# Fitting a helical minibinder to a DUF4387 protein

How does a helix grip a surface that is partly oily and partly polar? This site on a DUF4387 family protein from Alphaproteobacteria is built mostly from strands, where tryptophan and valine side chains lie among lysines and backbone polar groups. An 88-residue minibinder has to accommodate that mixture.

Target sequence: MAKLKDVARYVRSKAAGPFWITVDIFFPSRDVYDISRDAAGLATTAIEQALRLDPGSAKRVDVPDLAVIKYAYPRRHAQGGAFERDMHGGQQFVPLLELEI

Starting binder sequence: SNFNENFNSPEDFEMLQFLAVLPGPGEHLSEEDQKILRAMMSQMSKKEFIKFEKGMIRVYKKAKGKFKKFLKPILEAIKKYRKKKYGQ

Structure prediction before any mutation:
Amino acid sequence: MAKLKDVARYVRSKAAGPFWITVDIFFPSRDVYDISRDAAGLATTAIEQALRLDPGSAKRVDVPDLAVIKYAYPRRHAQGGAFERDMHGGQQFVPLLELEI
Amino acid sequence: SNFNENFNSPEDFEMLQFLAVLPGPGEHLSEEDQKILRAMMSQMSKKEFIKFEKGMIRVYKKAKGKFKKFLKPILEAIKKYRKKKYGQ
Repeated sequence: MAKLKDVARYVRSKAAGPFWITVDIFFPSRDVYDISRDAAGLATTAIEQALRLDPGSAKRVDVPDLAVIKYAYPRRHAQGGAFERDMHGGQQFVPLLELEI
Repeated sequence: SNFNENFNSPEDFEMLQFLAVLPGPGEHLSEEDQKILRAMMSQMSKKEFIKFEKGMIRVYKKAKGKFKKFLKPILEAIKKYRKKKYGQ
């Protein structure tokens, strides 16, 4: 098994409007994407668990031509709410870096 | 400020979640946006695509202002895909 940080070229998260977060996993090539995409650790349920999301709340979209897997899920707190520390959602991906895939 | 009231059904939520997958706003879909949208649609059965197109039209009809302008090029791309894939 390998850690996501060691397989992916780049992992990012970002707010998508005030209500959504997206997480993108960019692979270094189409070949690495093709090998990795079926890993149990990348299943939508595994990502929901790693990010502590409600079951069934995330949507996964594969984009093979970009060698990317995208996940979208509801933001727990609207952007700019009280005590929001990550207003742009840029740190939401961090729990995924050590994820075994 | 009444955005949630206008889009509170499970079907509307599903459509808004699809829209969240696309990159940022603009008057025209970027090449990346088009690739993402085509990838989404290519993963749908015909029945799922029909539901997706109808759902997105419903969201468009309820949308106003800048959100409606954002949706228009997306709907045009969906219609082009339908014509090419299913012959309309």

All structures and binding effects here are computed, not measured, and may be mistaken. Each design makes one substitution in the baseline, meaning the best binder so far.

## Helix 1 and the target's strands

Which binds more strongly, the starting binder or its Phe13Gln variant? The variant is predicted to be stronger and becomes the baseline. In helix 1, Phe13 rests against the target's Trp20 and Pro74, whereas glutamine only grazes Trp20. Elsewhere, binder Ile36 picks up a contact with target Leu66. These contacts do not clearly explain why giving up the ring helps.

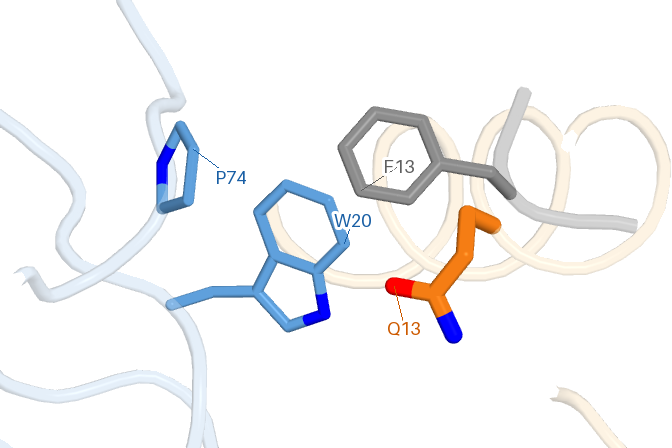
Phe13Gln, with the old side chain in gray, the new one in orange, and target Trp20 and Pro74 in blue. Here and below, any dashes link polar atoms that lie close in one sampled model; the text goes by what most predictions agree on, which may be fewer bonds.

Is the Gln17Tyr version a better binder than the baseline? No, it is predicted to be far poorer. Gln17, a turn further along helix 1, lies against target Trp20 and Lys59 and hydrogen-bonds to the backbone of Ser57 and Ala72. With tyrosine, the binder cannot be placed reliably. A rigid ring probably cannot reproduce the amide's bonds, and glutamine stays.

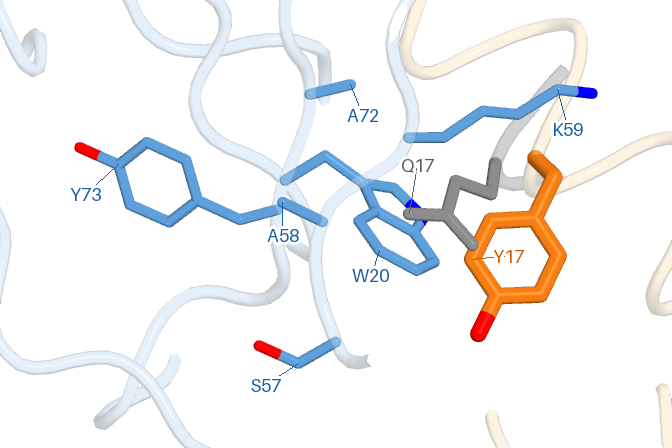
Gln17Tyr, with target Trp20, Ser57, Lys59 and Ala72.

How would affinity compare if the binder differed only by Phe18Tyr? Predicted affinity is higher, and the substitution is carried forward. Either ring at this helix 1 position leans on target Lys59. Tyrosine adds a hydroxyl, which may make it a better neighbor for the lysine's charged tip.

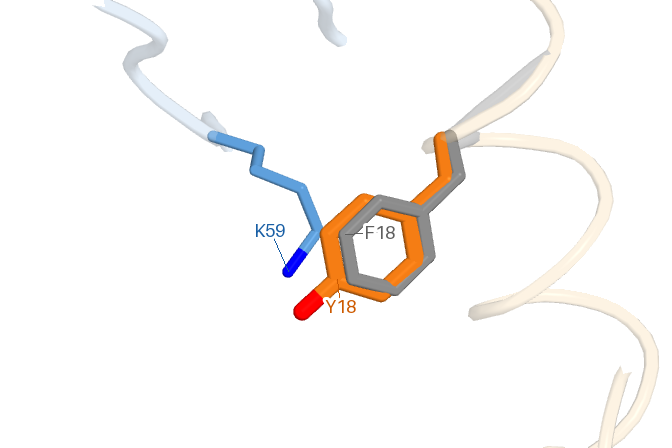
Phe18Tyr beside target Lys59.

How does Val21Phe alter the interaction with the target? It greatly enhances the modelled interaction and joins the baseline. Val21, in helix 1, touches target Val61 and Lys70 and makes a backbone hydrogen bond to Lys70. Phenylalanine loses that bond but keeps both neighbors and also reaches Lys59, Arg60, Tyr71 and Ala72, while binder Glu14 comes against Lys59. The ring appears to fill space across the strands that valine is too short to cover.

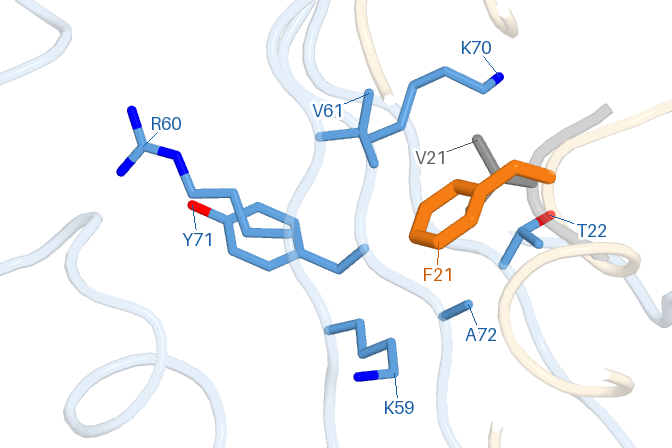
Val21Phe among target Lys59, Arg60, Val61, Lys70, Tyr71 and Ala72.

## Across the two helices

Say we put Met40Ile into the binder: gain, loss or no real change? No real change in binding is predicted, so methionine stays. Both side chains reach from helix 2 to target Val61, which suggests that either hydrophobic shape serves.

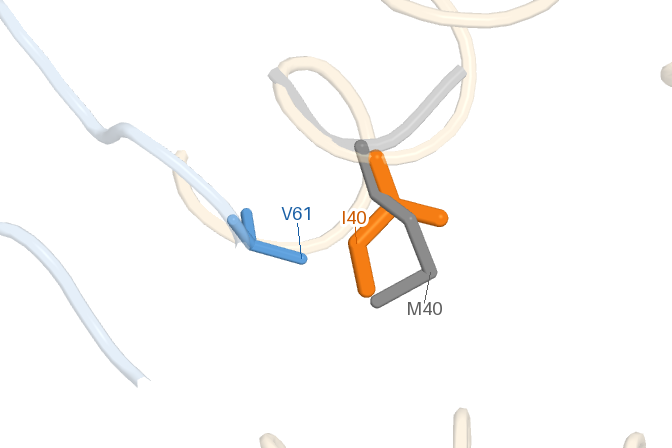
Met40Ile beside target Val61.

Is binding diminished or enhanced in the Gln17Phe variant? Predicted binding is sharply diminished. The ring touches target Trp20, Lys59, Ala72 and Tyr73, but it cannot hydrogen-bond to the backbone of Ser57 or Ala72. Binder Glu14 also loses its contact with Lys59. Covering backbone polar groups without offering them a partner is a likely cost.

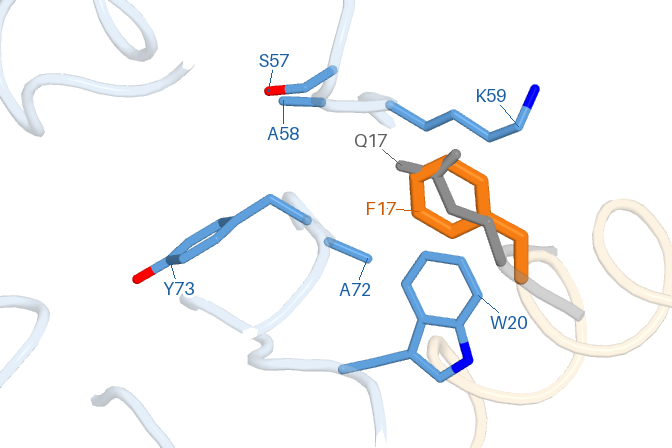
Gln17Phe, with target Trp20, Ser57, Lys59, Ala72 and Tyr73.

Which holds the target more tightly, the Gln13Lys design or the baseline? Neither; they look equivalent in the prediction, and Gln13 remains. Lysine, like glutamine, only brushes target Trp20, so its charge seems to have little to act on.

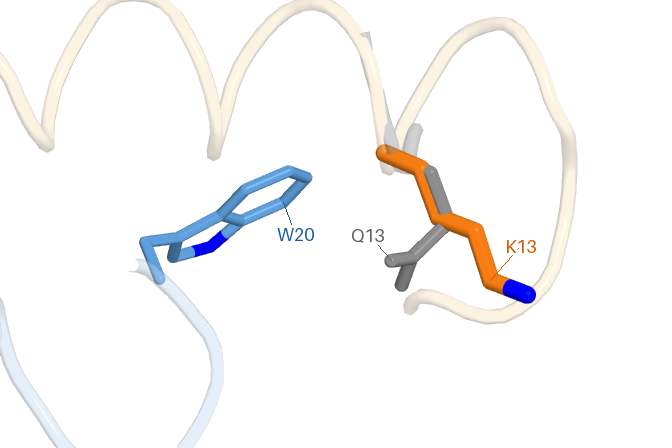
Gln13Lys near target Trp20.

Does Ala20Met make a better binder? No, it is expected to make a poorer one. Ala20, in helix 1, sits against target Trp20, and methionine keeps that contact while extending to Ala16. The helix may lie so close to the target here that a long side chain crowds the fit.

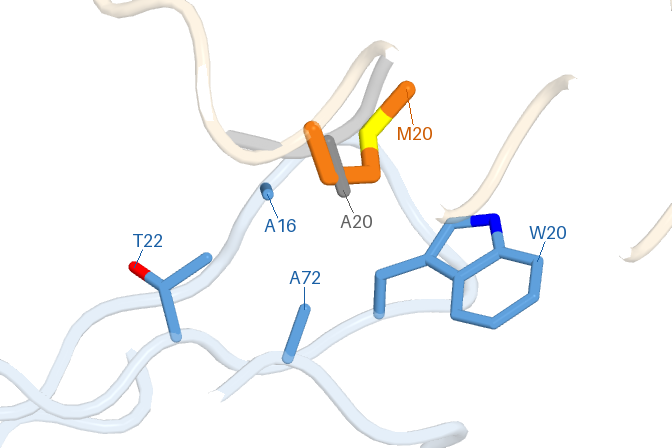
Ala20Met, with target Ala16, Trp20, Thr22 and Ala72.

Imagine the baseline with Phe21Tyr: how would its affinity compare? The computed affinity is much lower. Tyrosine still meets target Val61, Lys70, Tyr71 and Ala72 and forms a hydrogen bond to the backbone of Lys59, but the packing against Lys59 and Arg60 is gone. Making room for the hydroxyl and stripping its water may cost more than the new bond returns.

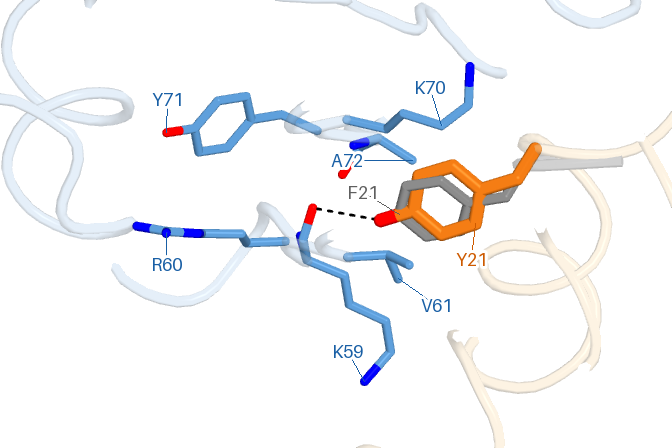
Phe21Tyr among target Lys59, Arg60, Val61, Lys70, Tyr71 and Ala72.

What does Gln13Ser do to the interaction? It leaves the predicted interaction essentially unaltered and is not kept. Serine makes the same glancing contact with target Trp20. Since glutamine, lysine and serine fare alike, length and charge seem to matter little among polar residues here.

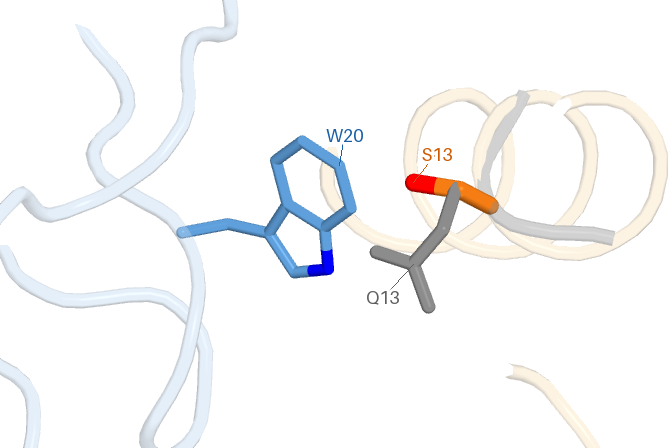
Gln13Ser near target Trp20.

Suppose the binder carries Gln17Trp: does it gain or lose? A loss of binding is predicted. Tryptophan spreads over target Trp20, Ser57, Ala58, Lys59 and Ala72 and keeps a hydrogen bond to the Ala72 backbone. The bond to Ser57 disappears, as does binder Glu14's contact with Lys59. The surviving bond may be why this loss is milder than those with tyrosine or phenylalanine.

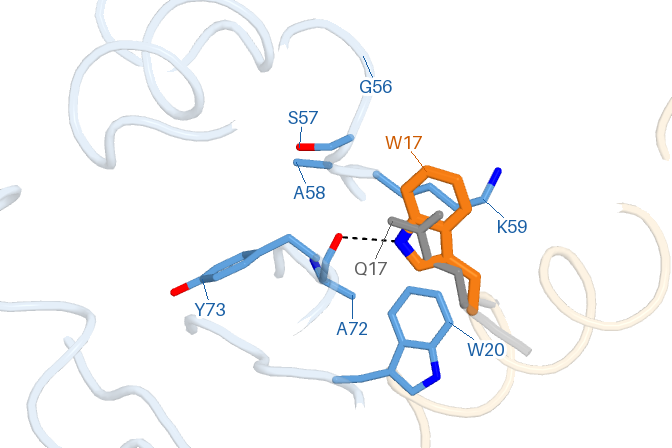
Gln17Trp, with target Trp20, Ser57, Ala58, Lys59 and Ala72.

## The rim and the amino terminus

Is binding weakened or strengthened in the Glu32Met variant? Neither, by the prediction, so the baseline stands. Glu32, in helix 2, hardly reaches Leu66 on a target helix, while methionine settles against it. That hydrophobic pairing may be too peripheral to add much.

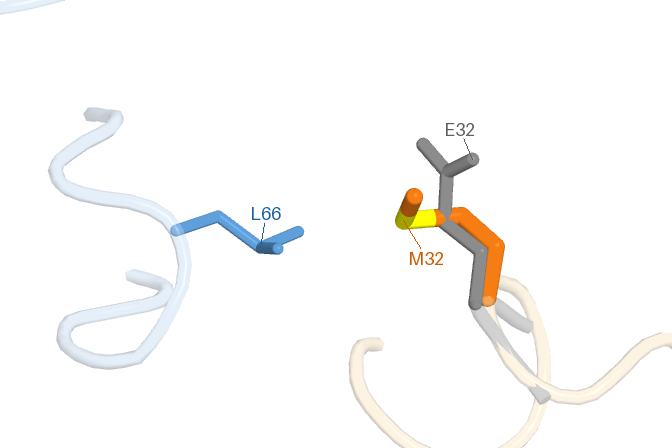
Glu32Met beside target Leu66.

Which ranks higher, the baseline or the Ser1His design? They are level in predicted binding, and serine stays. Neither residue keeps a lasting contact with the target from the binder's opening loop, which probably accounts for the tie.

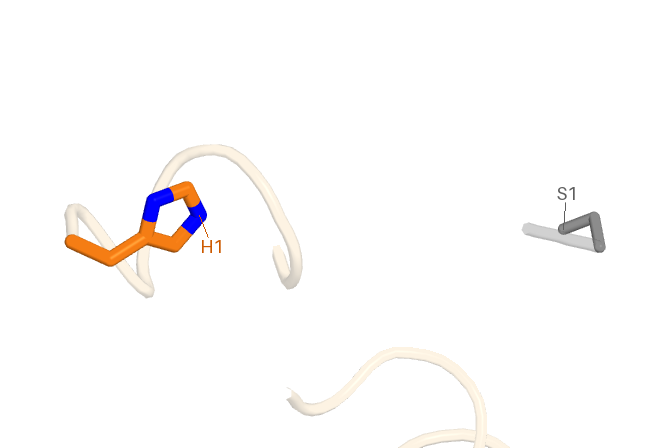
Ser1His, with the old binder laid onto the new pose and no target residue close enough to draw.

## The target-facing sides of the helices

Is the Ala20Asp version a better binder than the baseline? No, it is predicted to be much poorer. Alanine's methyl group rests on target Trp20, but the aspartate variant yields no trustworthy arrangement of the complex. A carboxylate would presumably pay heavily for leaving water to face an aromatic ring. Together with methionine's result, this suggests a position suited to something both small and nonpolar.

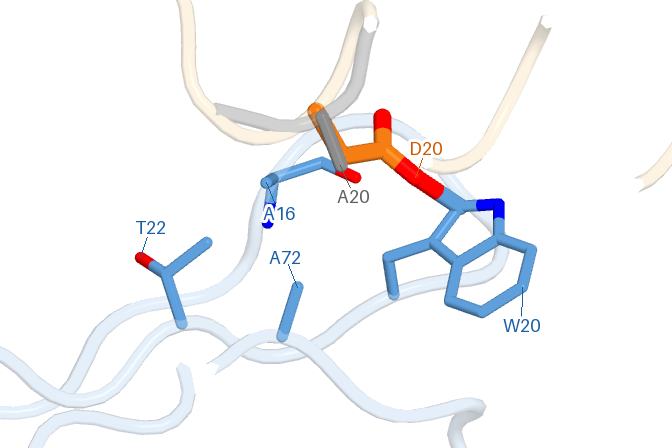
Ala20Asp, with target Ala16, Trp20, Thr22 and Ala72.

If Phe21Arg were the only difference, where would affinity stand? It is expected to fall far below the baseline's. The model finds no reliable placement, so the new contacts are unknown. Arginine removes the ring that spans the strands and would bring a positive charge near target Lys59 and Lys70, both plausible penalties.

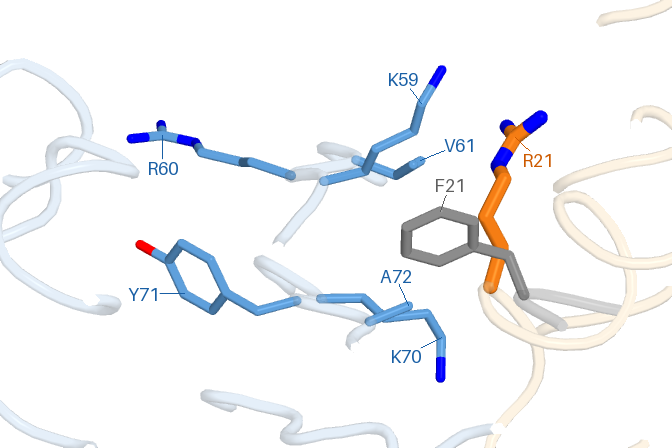
Phe21Arg, with target Lys59, Arg60, Val61, Lys70, Tyr71 and Ala72.

How does Ala39Met affect the interaction? The modelled interaction is diminished. Ala39, in helix 2, touches target Val63. Methionine also reaches Pro64, and binder Lys35 gains a contact with Val63. The added contacts do not explain the decline, though the extra bulk might disturb how the helix sits.

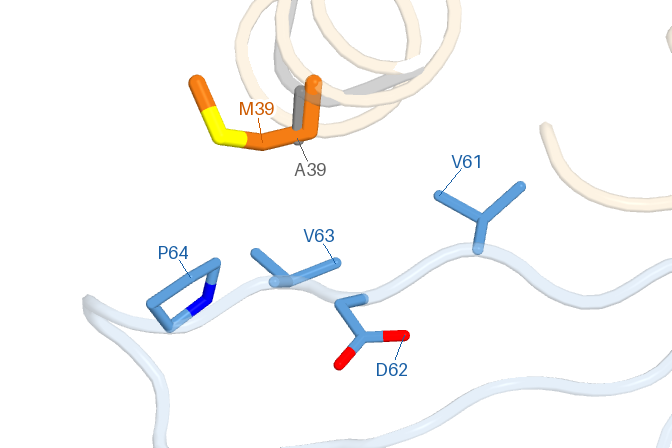
Ala39Met, with target Val61, Asp62, Val63 and Pro64.

Say we build in Gln17Val: gain, loss or no real change? A large loss of binding is predicted. Valine still touches target Trp20 and Lys59 but makes neither of glutamine's hydrogen bonds. Binder Glu14 loses its packing and salt bridge with Lys59, and binder Leu16 parts from Trp20. That a small replacement suffers along with the large ones points to the missing amide, more than bulk alone, as the likely cause.

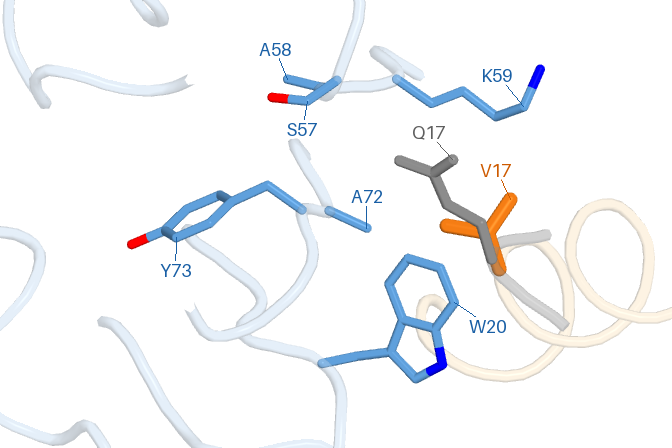
Gln17Val, with target Trp20, Ser57, Lys59 and Ala72.

## The whole interface

The best design overall is Phe13Gln/Phe18Tyr/Val21Phe. It is predicted to bind far better than the starting binder, and its interface is modelled with confidence.

Final binder sequence: SNFNENFNSPEDQEMLQYLAFLPGPGEHLSEEDQKILRAMMSQMSKKEFIKFEKGMIRVYKKAKGKFKKFLKPILEAIKKYRKKKYGQ

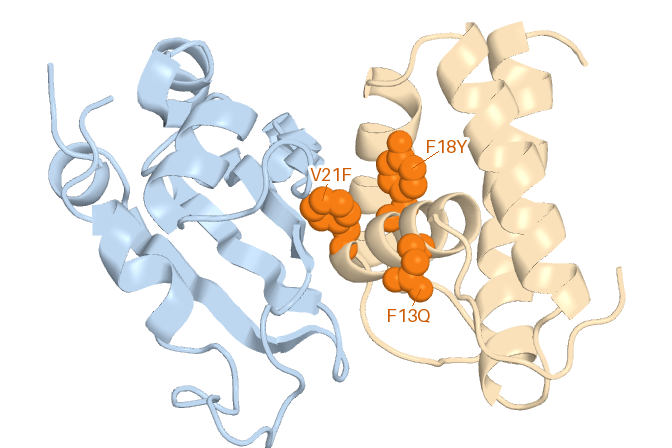
The final complex, with the target in pale blue, the binder in pale orange and the Phe13Gln/Phe18Tyr/Val21Phe side chains as orange spheres.

What does this target want from a binder? The predictions favor two anchors on helix 1: a glutamine at 17 that hydrogen-bonds to the target backbone at Ser57 and Ala72, and a phenylalanine at 21 that lies across the strands. Beside them, they favor a small alanine at 20, which joins binder Leu16 against target Trp20, and a tyrosine at 18. In the final model, target Lys59 forms a hydrogen bond with that tyrosine and a salt bridge with binder Glu14. Position 13 does better with a polar side chain than with phenylalanine.

Helix 2 covers target Val61, Val63 and Leu66, and its Gln43 hydrogen-bonds to the backbone of target Asp62. Here the predictions favor alanine over methionine at 39 and accept either methionine or isoleucine at 40. The substitutions tried at binder positions 1 and 32 make little difference.

The predictions argue against trading the amide at 17 for a ring or a branched hydrocarbon, adding a hydroxyl or positive charge at 21, placing an acid at 20, or enlarging either alanine. Touching more of this target is not enough to improve predicted binding: a side chain apparently also has to fit the space and match the polarity of what it covers.